Designing a minibinder for a lipoamide acyltransferase

The target is the lipoamide acyltransferase component of the branched-chain alpha-keto acid dehydrogenase complex from Actinomycetota.

Target sequence: MIMSQAVSAHAFSVVEVDYANVDATRSEVKDQWKQSEGFTLTYLPFIARAIVDALAEYPNLNASIEADKLVVHNYVDLGIAVDLEFQGLLVPVVRSADDKRLRAIAREISDLATRARTRKLTPDEIQGGTFTISNNGSAGSVLTMPIINQPQVAIMSTDAIVRKPVVARLSDGSESIAIHPIGNLAMSWDHRAFDGAYAAGFLAKVKRVLETQDWSAEI

Starting binder sequence: SKEEENEILYKLIELANKIVKLQEKIYEKGDKDSEKERNEVIREAYELIKKSDDSSKYFDIFIKSIRLVASDEIFKKIIKKIDYVFN

A model of the two together, with the target as the first chain:
Amino acid sequence: MIMSQAVSAHAFSVVEVDYANVDATRSEVKDQWKQSEGFTLTYLPFIARAIVDALAEYPNLNASIEADKLVVHNYVDLGIAVDLEFQGLLVPVVRSADDKRLRAIAREISDLATRARTRKLTPDEIQGGTFTISNNGSAGSVLTMPIINQPQVAIMSTDAIVRKPVVARLSDGSESIAIHPIGNLAMSWDHRAFDGAYAAGFLAKVKRVLETQDWSAEI
Amino acid sequence: SKEEENEILYKLIELANKIVKLQEKIYEKGDKDSEKERNEVIREAYELIKKSDDSSKYFDIFIKSIRLVASDEIFKKIIKKIDYVFN
């Protein structure tokens, strides 16, 4: 077990995401959401939902390597890495994320992160997981190569989302310069489980869902 | 008890992080005081895991906590010492 964790075949892939569509929904519901839920709706629940959707199409990313076998899971237990302000890192798990809608995922992420930081998690809440998200953008990172949470085969880093000028196509077909929230999604993955074309396909799906899904219908 | 499990969990995470910081200092400076302190923290983690109600679970948590914050080079050096102390 320890030797297996020390020998890992990492590969690294990145996609740039335009969060304008997500941000429009967040802005629209911001006040009502804060009033009814008591916490801020961040980008992370949207990213989690997009990952869950993509895992259904790319099941090899939702897998573990155990004794040189690839074990593909038919459920998604989504690990959310939480930094403890120089005291360490732990990864509480959103169980059965594939059975949950955006609001439920947002509530669980908020609850787990709060209890992680207030030292109220139990060991059972940080065990397992089938895929992991690490939120490195809150520390200002624009591109992070995350460490795989073995025996899982992949981990996604969500890096800083910053406002950038982008080319926008207007309804009349002309082009304009708009300011959009842009961020990288970076993934470290185990080349024993799948190849680079598979990884690229998964990331493209996550990007497409984030950029084009009707998120207002999900709220 | 859930309170006891919570305390062991967070203590192991704290010890894991401390071991990594000490190993980084050993890597940079090679000082014997940091090596002694790193070894004492590893022994503290060993005793906490040994007295727990599920040594296998807490050992896994401890190792993963180290892995999450250590570079590959730092992790390999720590794991060698953990193997020595735990075996």

All structures and binding effects here are model predictions, and experiments might show something different.

Trial 1. Q: How does L9F/K64I stack up against the baseline, the starting design?
A: Its predicted binding falls behind. In the binder's first helix, Leu9 rests against target Leu121, Thr122, Pro123 and Ile126. Phenylalanine keeps these and reaches Leu90, while Ile64 in helix 3, like the lysine before it, only grazes the target. Binder Glu14 gains a salt bridge to target Arg119, and binder Tyr10 a backbone hydrogen bond to Leu121. However, binder Lys57 and Ile61 lose target Pro123 and Gln127, respectively, so the larger ring may be nudging helix 3 away.

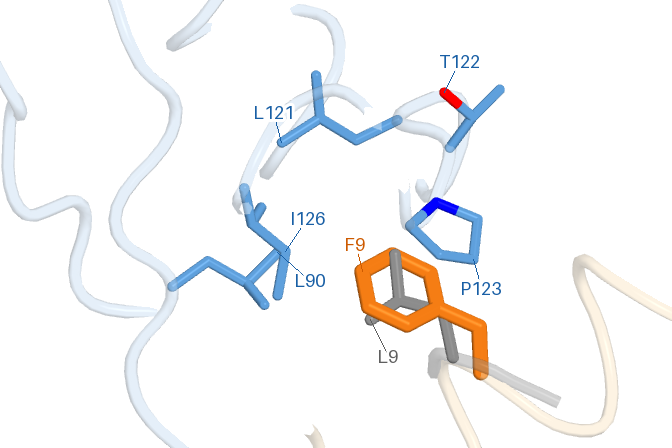
L9F beside target Leu90, Leu121, Pro123 and Ile126, with the old side chain gray, the new one orange and target residues blue. These views use one predicted model apiece and draw its polar contacts as dashes; the text goes by what most predictions agree on, which may be fewer bonds.

Trial 2. Q: What effect does K64T/S65L have on binding?
A: The predicted effect is strongly unfavourable. Neither new helix 3 side chain does more than brush the target, Thr64 at Asn149 and Leu65 at Leu89 and Leu90. Binder Tyr10 loses its packing on target Leu84 and Leu90, while binder Ile13 picks up Leu84. Replacing a small serine with leucine may crowd this hydrophobic patch.

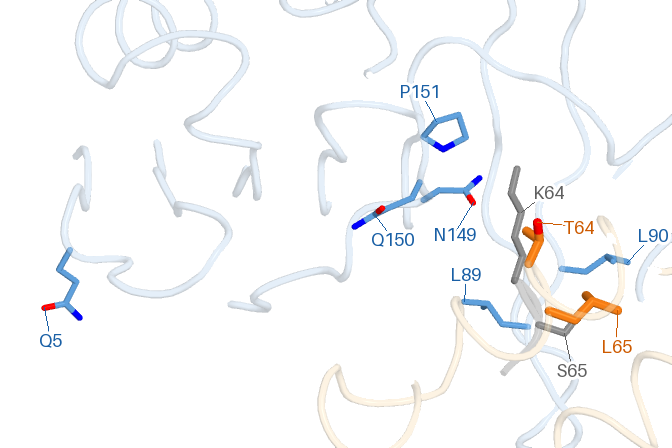
K64T/S65L near target Leu89, Leu90, Asn149 and Gln150.

Trial 3. Q: Can I order E5L/L9S/E14A without worrying about losing binding?
A: No, binding is expected to drop sharply, and the variant cannot be placed reliably on the target. In the baseline, binder Glu5 lies against target Pro123 and binder Glu14 skims Gln87. The likeliest cause is at binder position 9, where a small, polar serine would leave the greasy surface around target Leu121 and Ile126 uncovered.

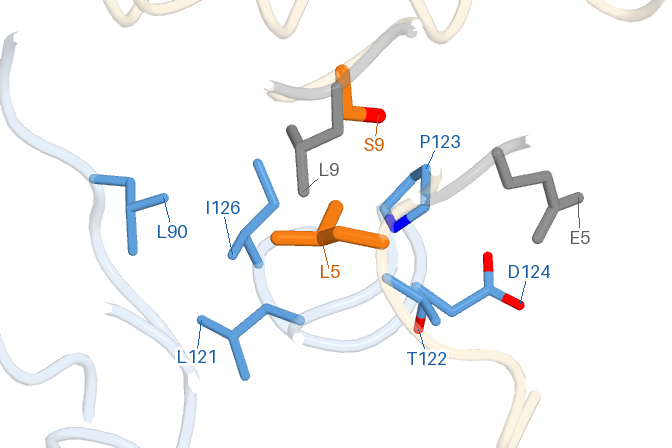
E5L/L9S laid onto the earlier design's pose, near target Leu121, Pro123 and Ile126.

Trial 4. Q: Does E5W/N17Q bind more tightly than the baseline?
A: No, much less tightly, the model predicts. Binder Trp5 meets only target Pro123, as glutamate did. Further along helix 1, Asn17 hydrogen-bonds to the backbone of target Phe86. Glutamine, one carbon longer, still lies on Gln87 and Gly88 but misses that bond. Binder Asn6 and Tyr10 also lose their hold on target Leu121, suggesting that the helix sits less well.

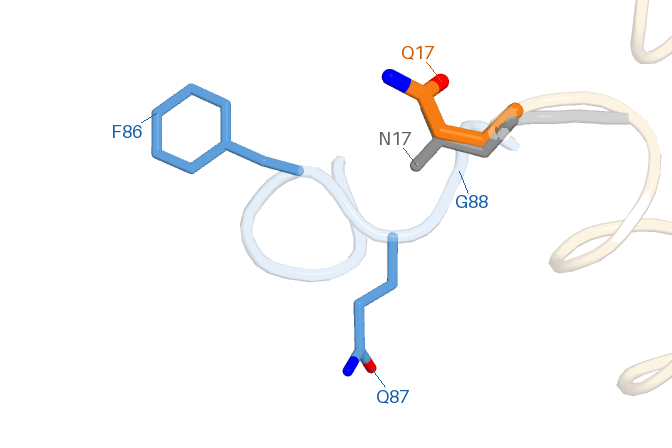
N17Q beside target Phe86, Gln87 and Gly88.

Trial 5. Q: Where does E5M/V69F stand against the baseline?
A: Far behind in predicted binding. Binder Met5 keeps the contact with target Pro123. In helix 3, Val69 packs against target Leu89, whereas phenylalanine meets Gly88 instead. The ring may be too large for the valine's place, giving up a good hydrophobic partner for a residue with no side chain.

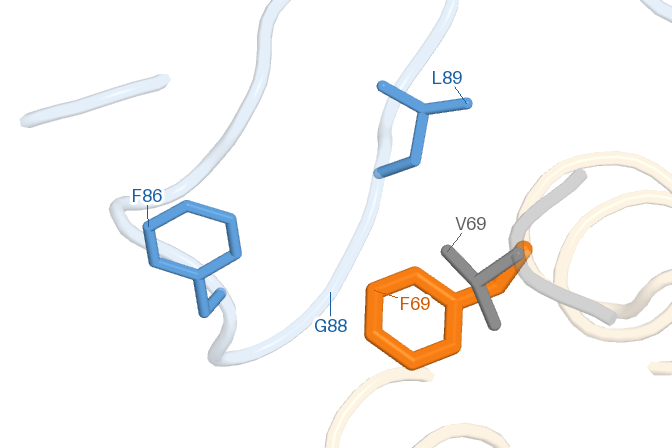
V69F beside target Phe86, Gly88 and Leu89.

Trial 6. Q: How would you characterise the effect of I61L/K64F/L68I?
A: Very unfavourable, with predicted binding suffering badly. Binder Phe64 gains packing on target Val91 and Asn149, but its helix 3 neighbours give ground: Leu61 loses target Gln127, and Ile68 keeps Leu89 but loses Val91. Leucine and isoleucine branch at different carbons, so shape may matter here as much as hydrophobicity.

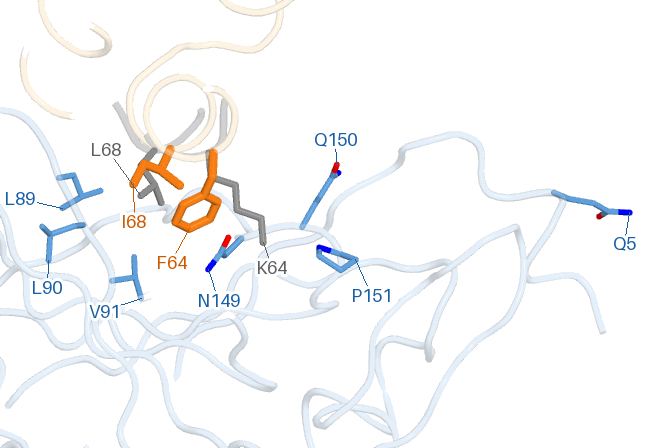
L68I and K64F near target Leu89, Val91 and Asn149.

Trial 7. Q: Is N6L/K76F safe to order if I want to keep binding?
A: No, a large loss is predicted, with no trustworthy bound arrangement. Binder Asn6 hydrogen-bonds to the backbone of target Arg119 and Leu121, which a leucine side chain cannot do. That seems a likelier cause than the change in helix 4, where binder Lys76 hardly reaches target Ala6.

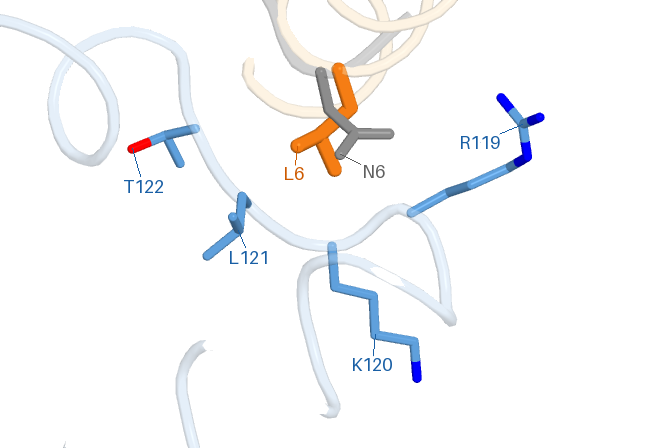
N6L beside target Arg119, Lys120, Leu121 and Thr122.

Trial 8. Q: Is L9I/F59T a tighter binder than the baseline?
A: No, it is predicted to be far weaker, and its position on the target is uncertain. At binder position 9, isoleucine branches close to the backbone and may fit the target's Leu121 to Ile126 stretch poorly. Thr59 also removes a helix 3 ring that rested on target Ile2. Either change could be responsible.

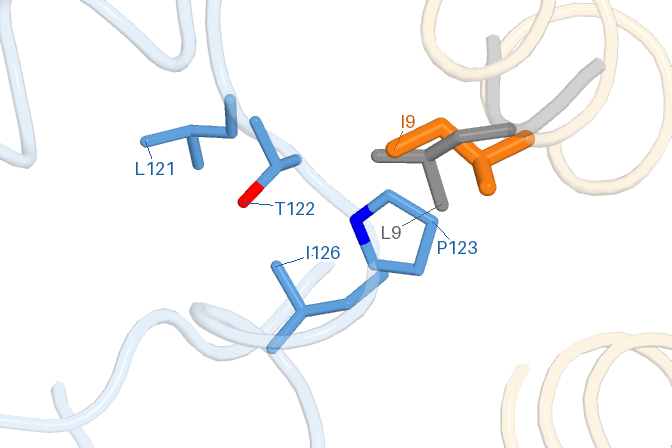
L9I beside target Leu121, Thr122, Pro123 and Ile126.

Trial 9. Q: How does K2Y/D60N/I61L compare with the baseline?
A: It trails by a wide margin in predicted binding. Binder Tyr2 settles onto target Thr122, Asn60 loses the aspartate's faint contact with target Gln5 and Gln127, and Leu61 keeps the isoleucine's partners. Binder Leu9 and Tyr10 both come away from target Leu121, so the new contact near the helix tip may come at the expense of more central ones.

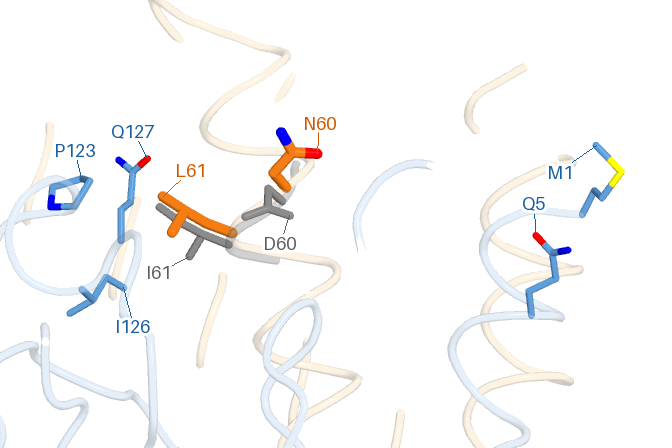
I61L and D60N near target Gln5, Pro123, Ile126 and Gln127.

Trial 10. Q: What does Y10F/E14Q/V69A do to binding?
A: It harms predicted binding severely, leaving no dependable model of the complex. Binder Tyr10 packs among target Leu84, Leu90, Arg119 and Leu121 and hydrogen-bonds to the backbone of Arg115 and Ala116. Phenylalanine lacks the hydroxyl that probably ties it down. The binder also loses the charge of Glu14, and Ala69 offers target Leu89 less surface, so the hydroxyl is not tested alone.

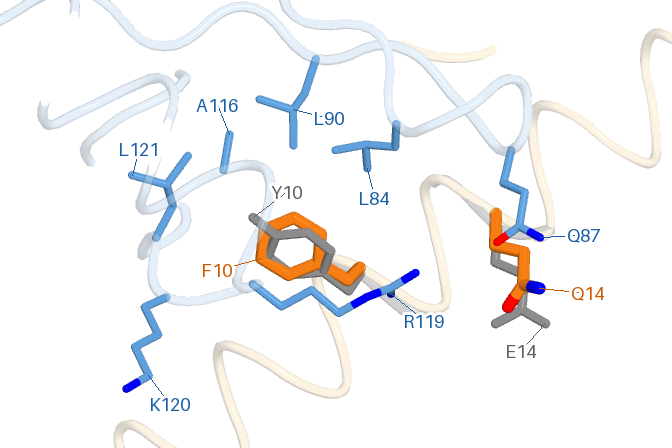
Y10F/E14Q near target Leu84, Gln87, Leu90, Ala116 and Arg119.

Trial 11. Q: Could I order Y10Q/I13L/I61S and count on keeping binding?
A: No, predicted binding falls steeply, and no convincing placement emerges. Glutamine at binder position 10 can form hydrogen bonds but has no ring to lay against the target's leucines. Binder Leu13 reshapes the side chain facing target Gly88 and Leu90, and Ser61 removes hydrophobic bulk facing Pro123 and Ile126. These changes plausibly compound one another.

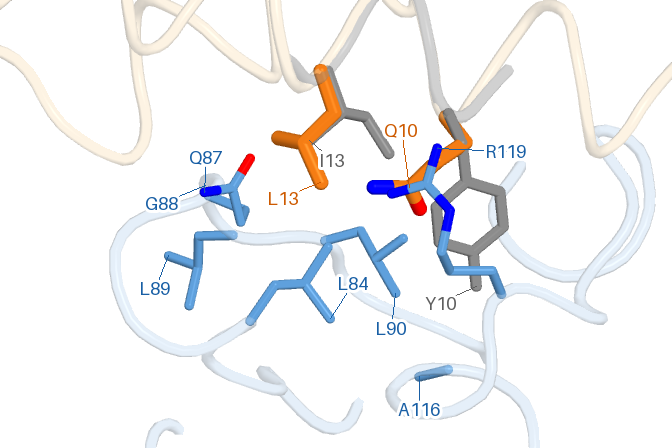
Y10Q/I13L laid onto the earlier design's pose, near target Leu84, Gly88, Leu90 and Arg119.

Trial 12. Q: Does E5V/Y10Q/R67T hold the target more tightly than the baseline?
A: No, far less tightly in the prediction, again without a reliable bound structure. Binder Glu5 meets only target Pro123, and binder Arg67 just skirts Gln5, His10 and Ile147. Losing the deeply engaged Tyr10 is the likeliest explanation, since every variant replacing it has fared this way.

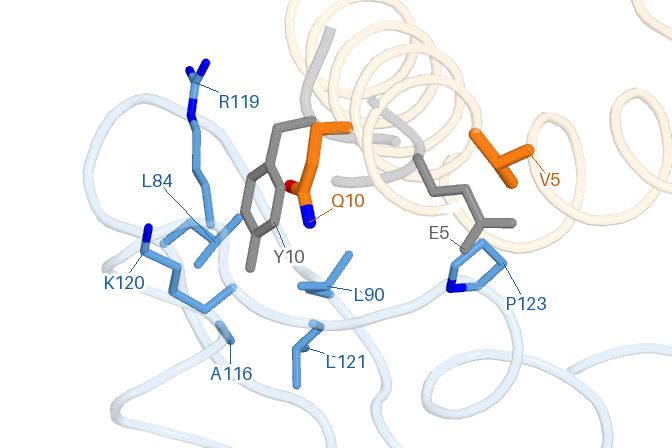
Y10Q and E5V near target Leu84, Leu90, Arg119 and Pro123.

Trial 13. Q: How does N6T/S55K measure up against the baseline?
A: It comes out ahead in predicted binding and becomes the baseline. Binder Thr6 gives up the hydrogen bond to target Arg119, keeps the one to the Leu121 backbone and adds packing on Lys120. Threonine's hydroxyl and methyl group may suit a spot where purely nonpolar leucine fared badly. Binder position 55 has no lasting target contact before or after, though an indirect contribution remains possible.

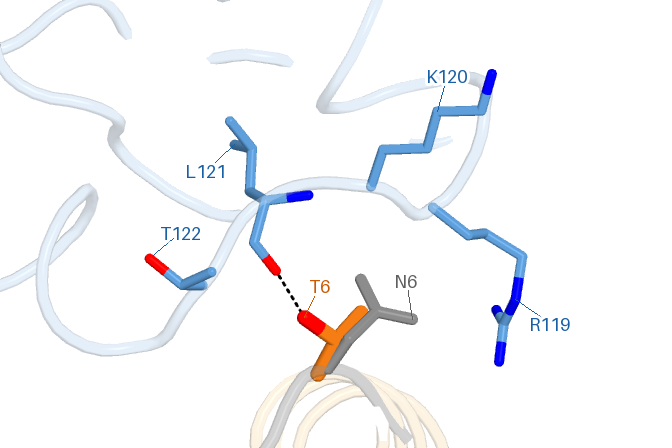
N6T beside target Arg119, Lys120, Leu121 and Thr122.

Trial 14. Q: What is the effect of adding I13V/A16G/Y46K?
A: Favourable: predicted binding improves, and all three substitutions join the baseline. Binder Val13 keeps the isoleucine's contacts with target Gly88 and Leu90, while positions 16 and 46, in helices 1 and 2, stay clear of the target. Binder Lys64 gains a hydrogen bond to target Asn149. The smaller valine may let the helices settle closer, but no substitution can be credited alone.

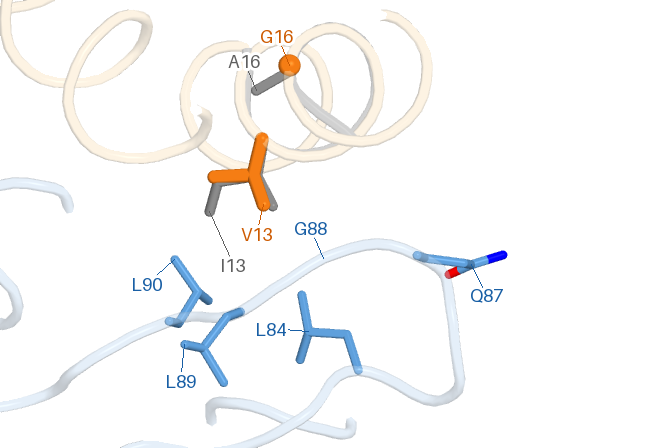
I13V and A16G near target Leu84, Gly88 and Leu90.

Trial 15. Q: Can I order I26V/Y58F/S71D without risking binding?
A: No, binding is expected to drop, so the baseline stays. Binder Phe58 packs on target Pro123 as the tyrosine did, and neither Val26 in helix 1 nor Asp71 in a loop makes a stable target contact. The contacts do not explain this loss.

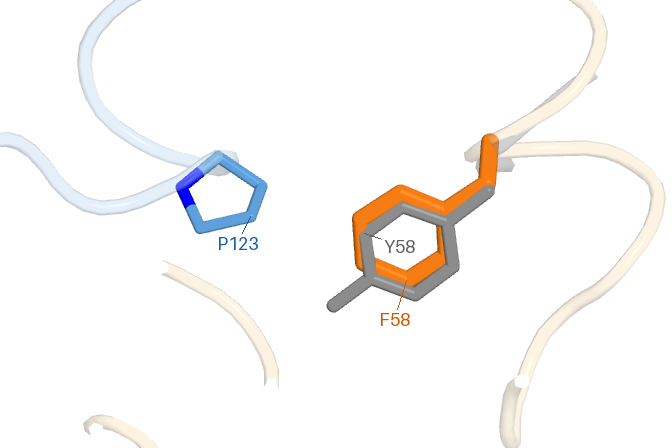
Y58F beside target Pro123.

Trial 16. Q: Does S34A/L48I/K77Q bind more tightly than the baseline?
A: No, predicted binding is about level, and these substitutions are not kept. The three binder positions, in helices 2 and 4, make no sustained target contact before or after. Binder Lys57 picks up target Gln127 without evident benefit.

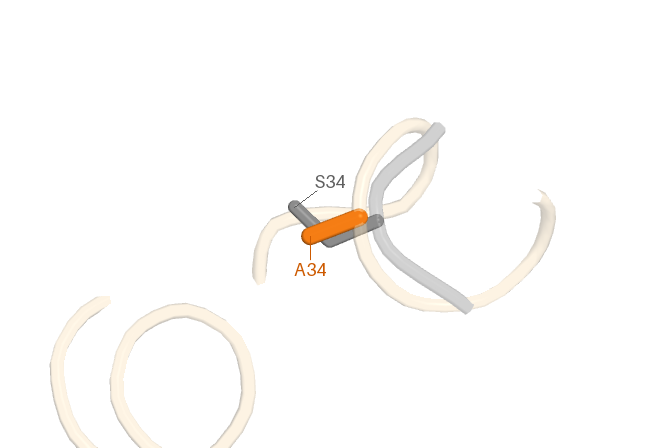
S34A, with no target residue close enough to be drawn.

The best design overall comes from trial 14 and carries N6T/I13V/A16G/Y46K/S55K. It is predicted to bind better than the starting design, with a confidently modelled interface.

Final binder sequence: SKEEETEILYKLVELGNKIVKLQEKIYEKGDKDSEKERNEVIREAKELIKKSDDKSKYFDIFIKSIRLVASDEIFKKIIKKIDYVFN

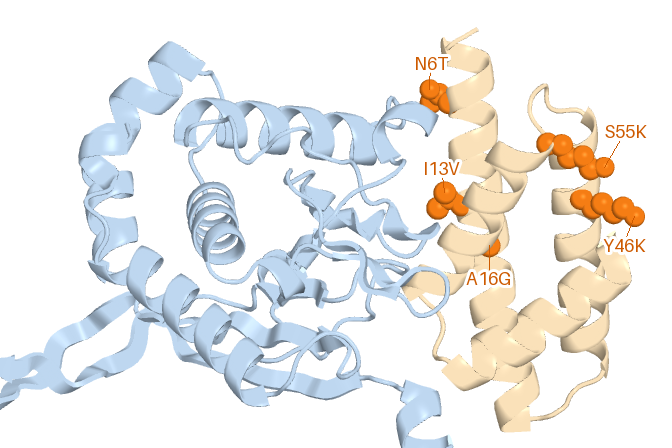
The final complex, with the target pale blue, the binder pale orange and side chains that differ from the start as orange spheres.

The predictions favour a binder that pairs closely fitted hydrophobic side chains with hydrogen bonds to the target's backbone, though every trial combined substitutions and single-position preferences remain inferences. On binder helix 1, that means tyrosine at 10 against target Leu84, Leu90 and Leu121, leucine at 9 against Leu121 through Ile126, and a compact valine at 13 over Gly88 and Leu90. Short polar side chains flank them, with Thr6 bonding to target Leu121 and Asn17 to Phe86, while Glu14 pairs with target Arg119.

On binder helix 3, the models favour Lys57 and Tyr58 against target Pro123, Ile61 on Ile126, Leu68 and Val69 on Leu89, and Lys64 hydrogen-bonding to Asn149 and Gln150. They argue against replacing binder Tyr10 or Leu9, lengthening Asn17, making positions 6 or 64 nonpolar, and adding bulk at 65 or 69. Larger side chains that gain a contact tend to come with losses elsewhere.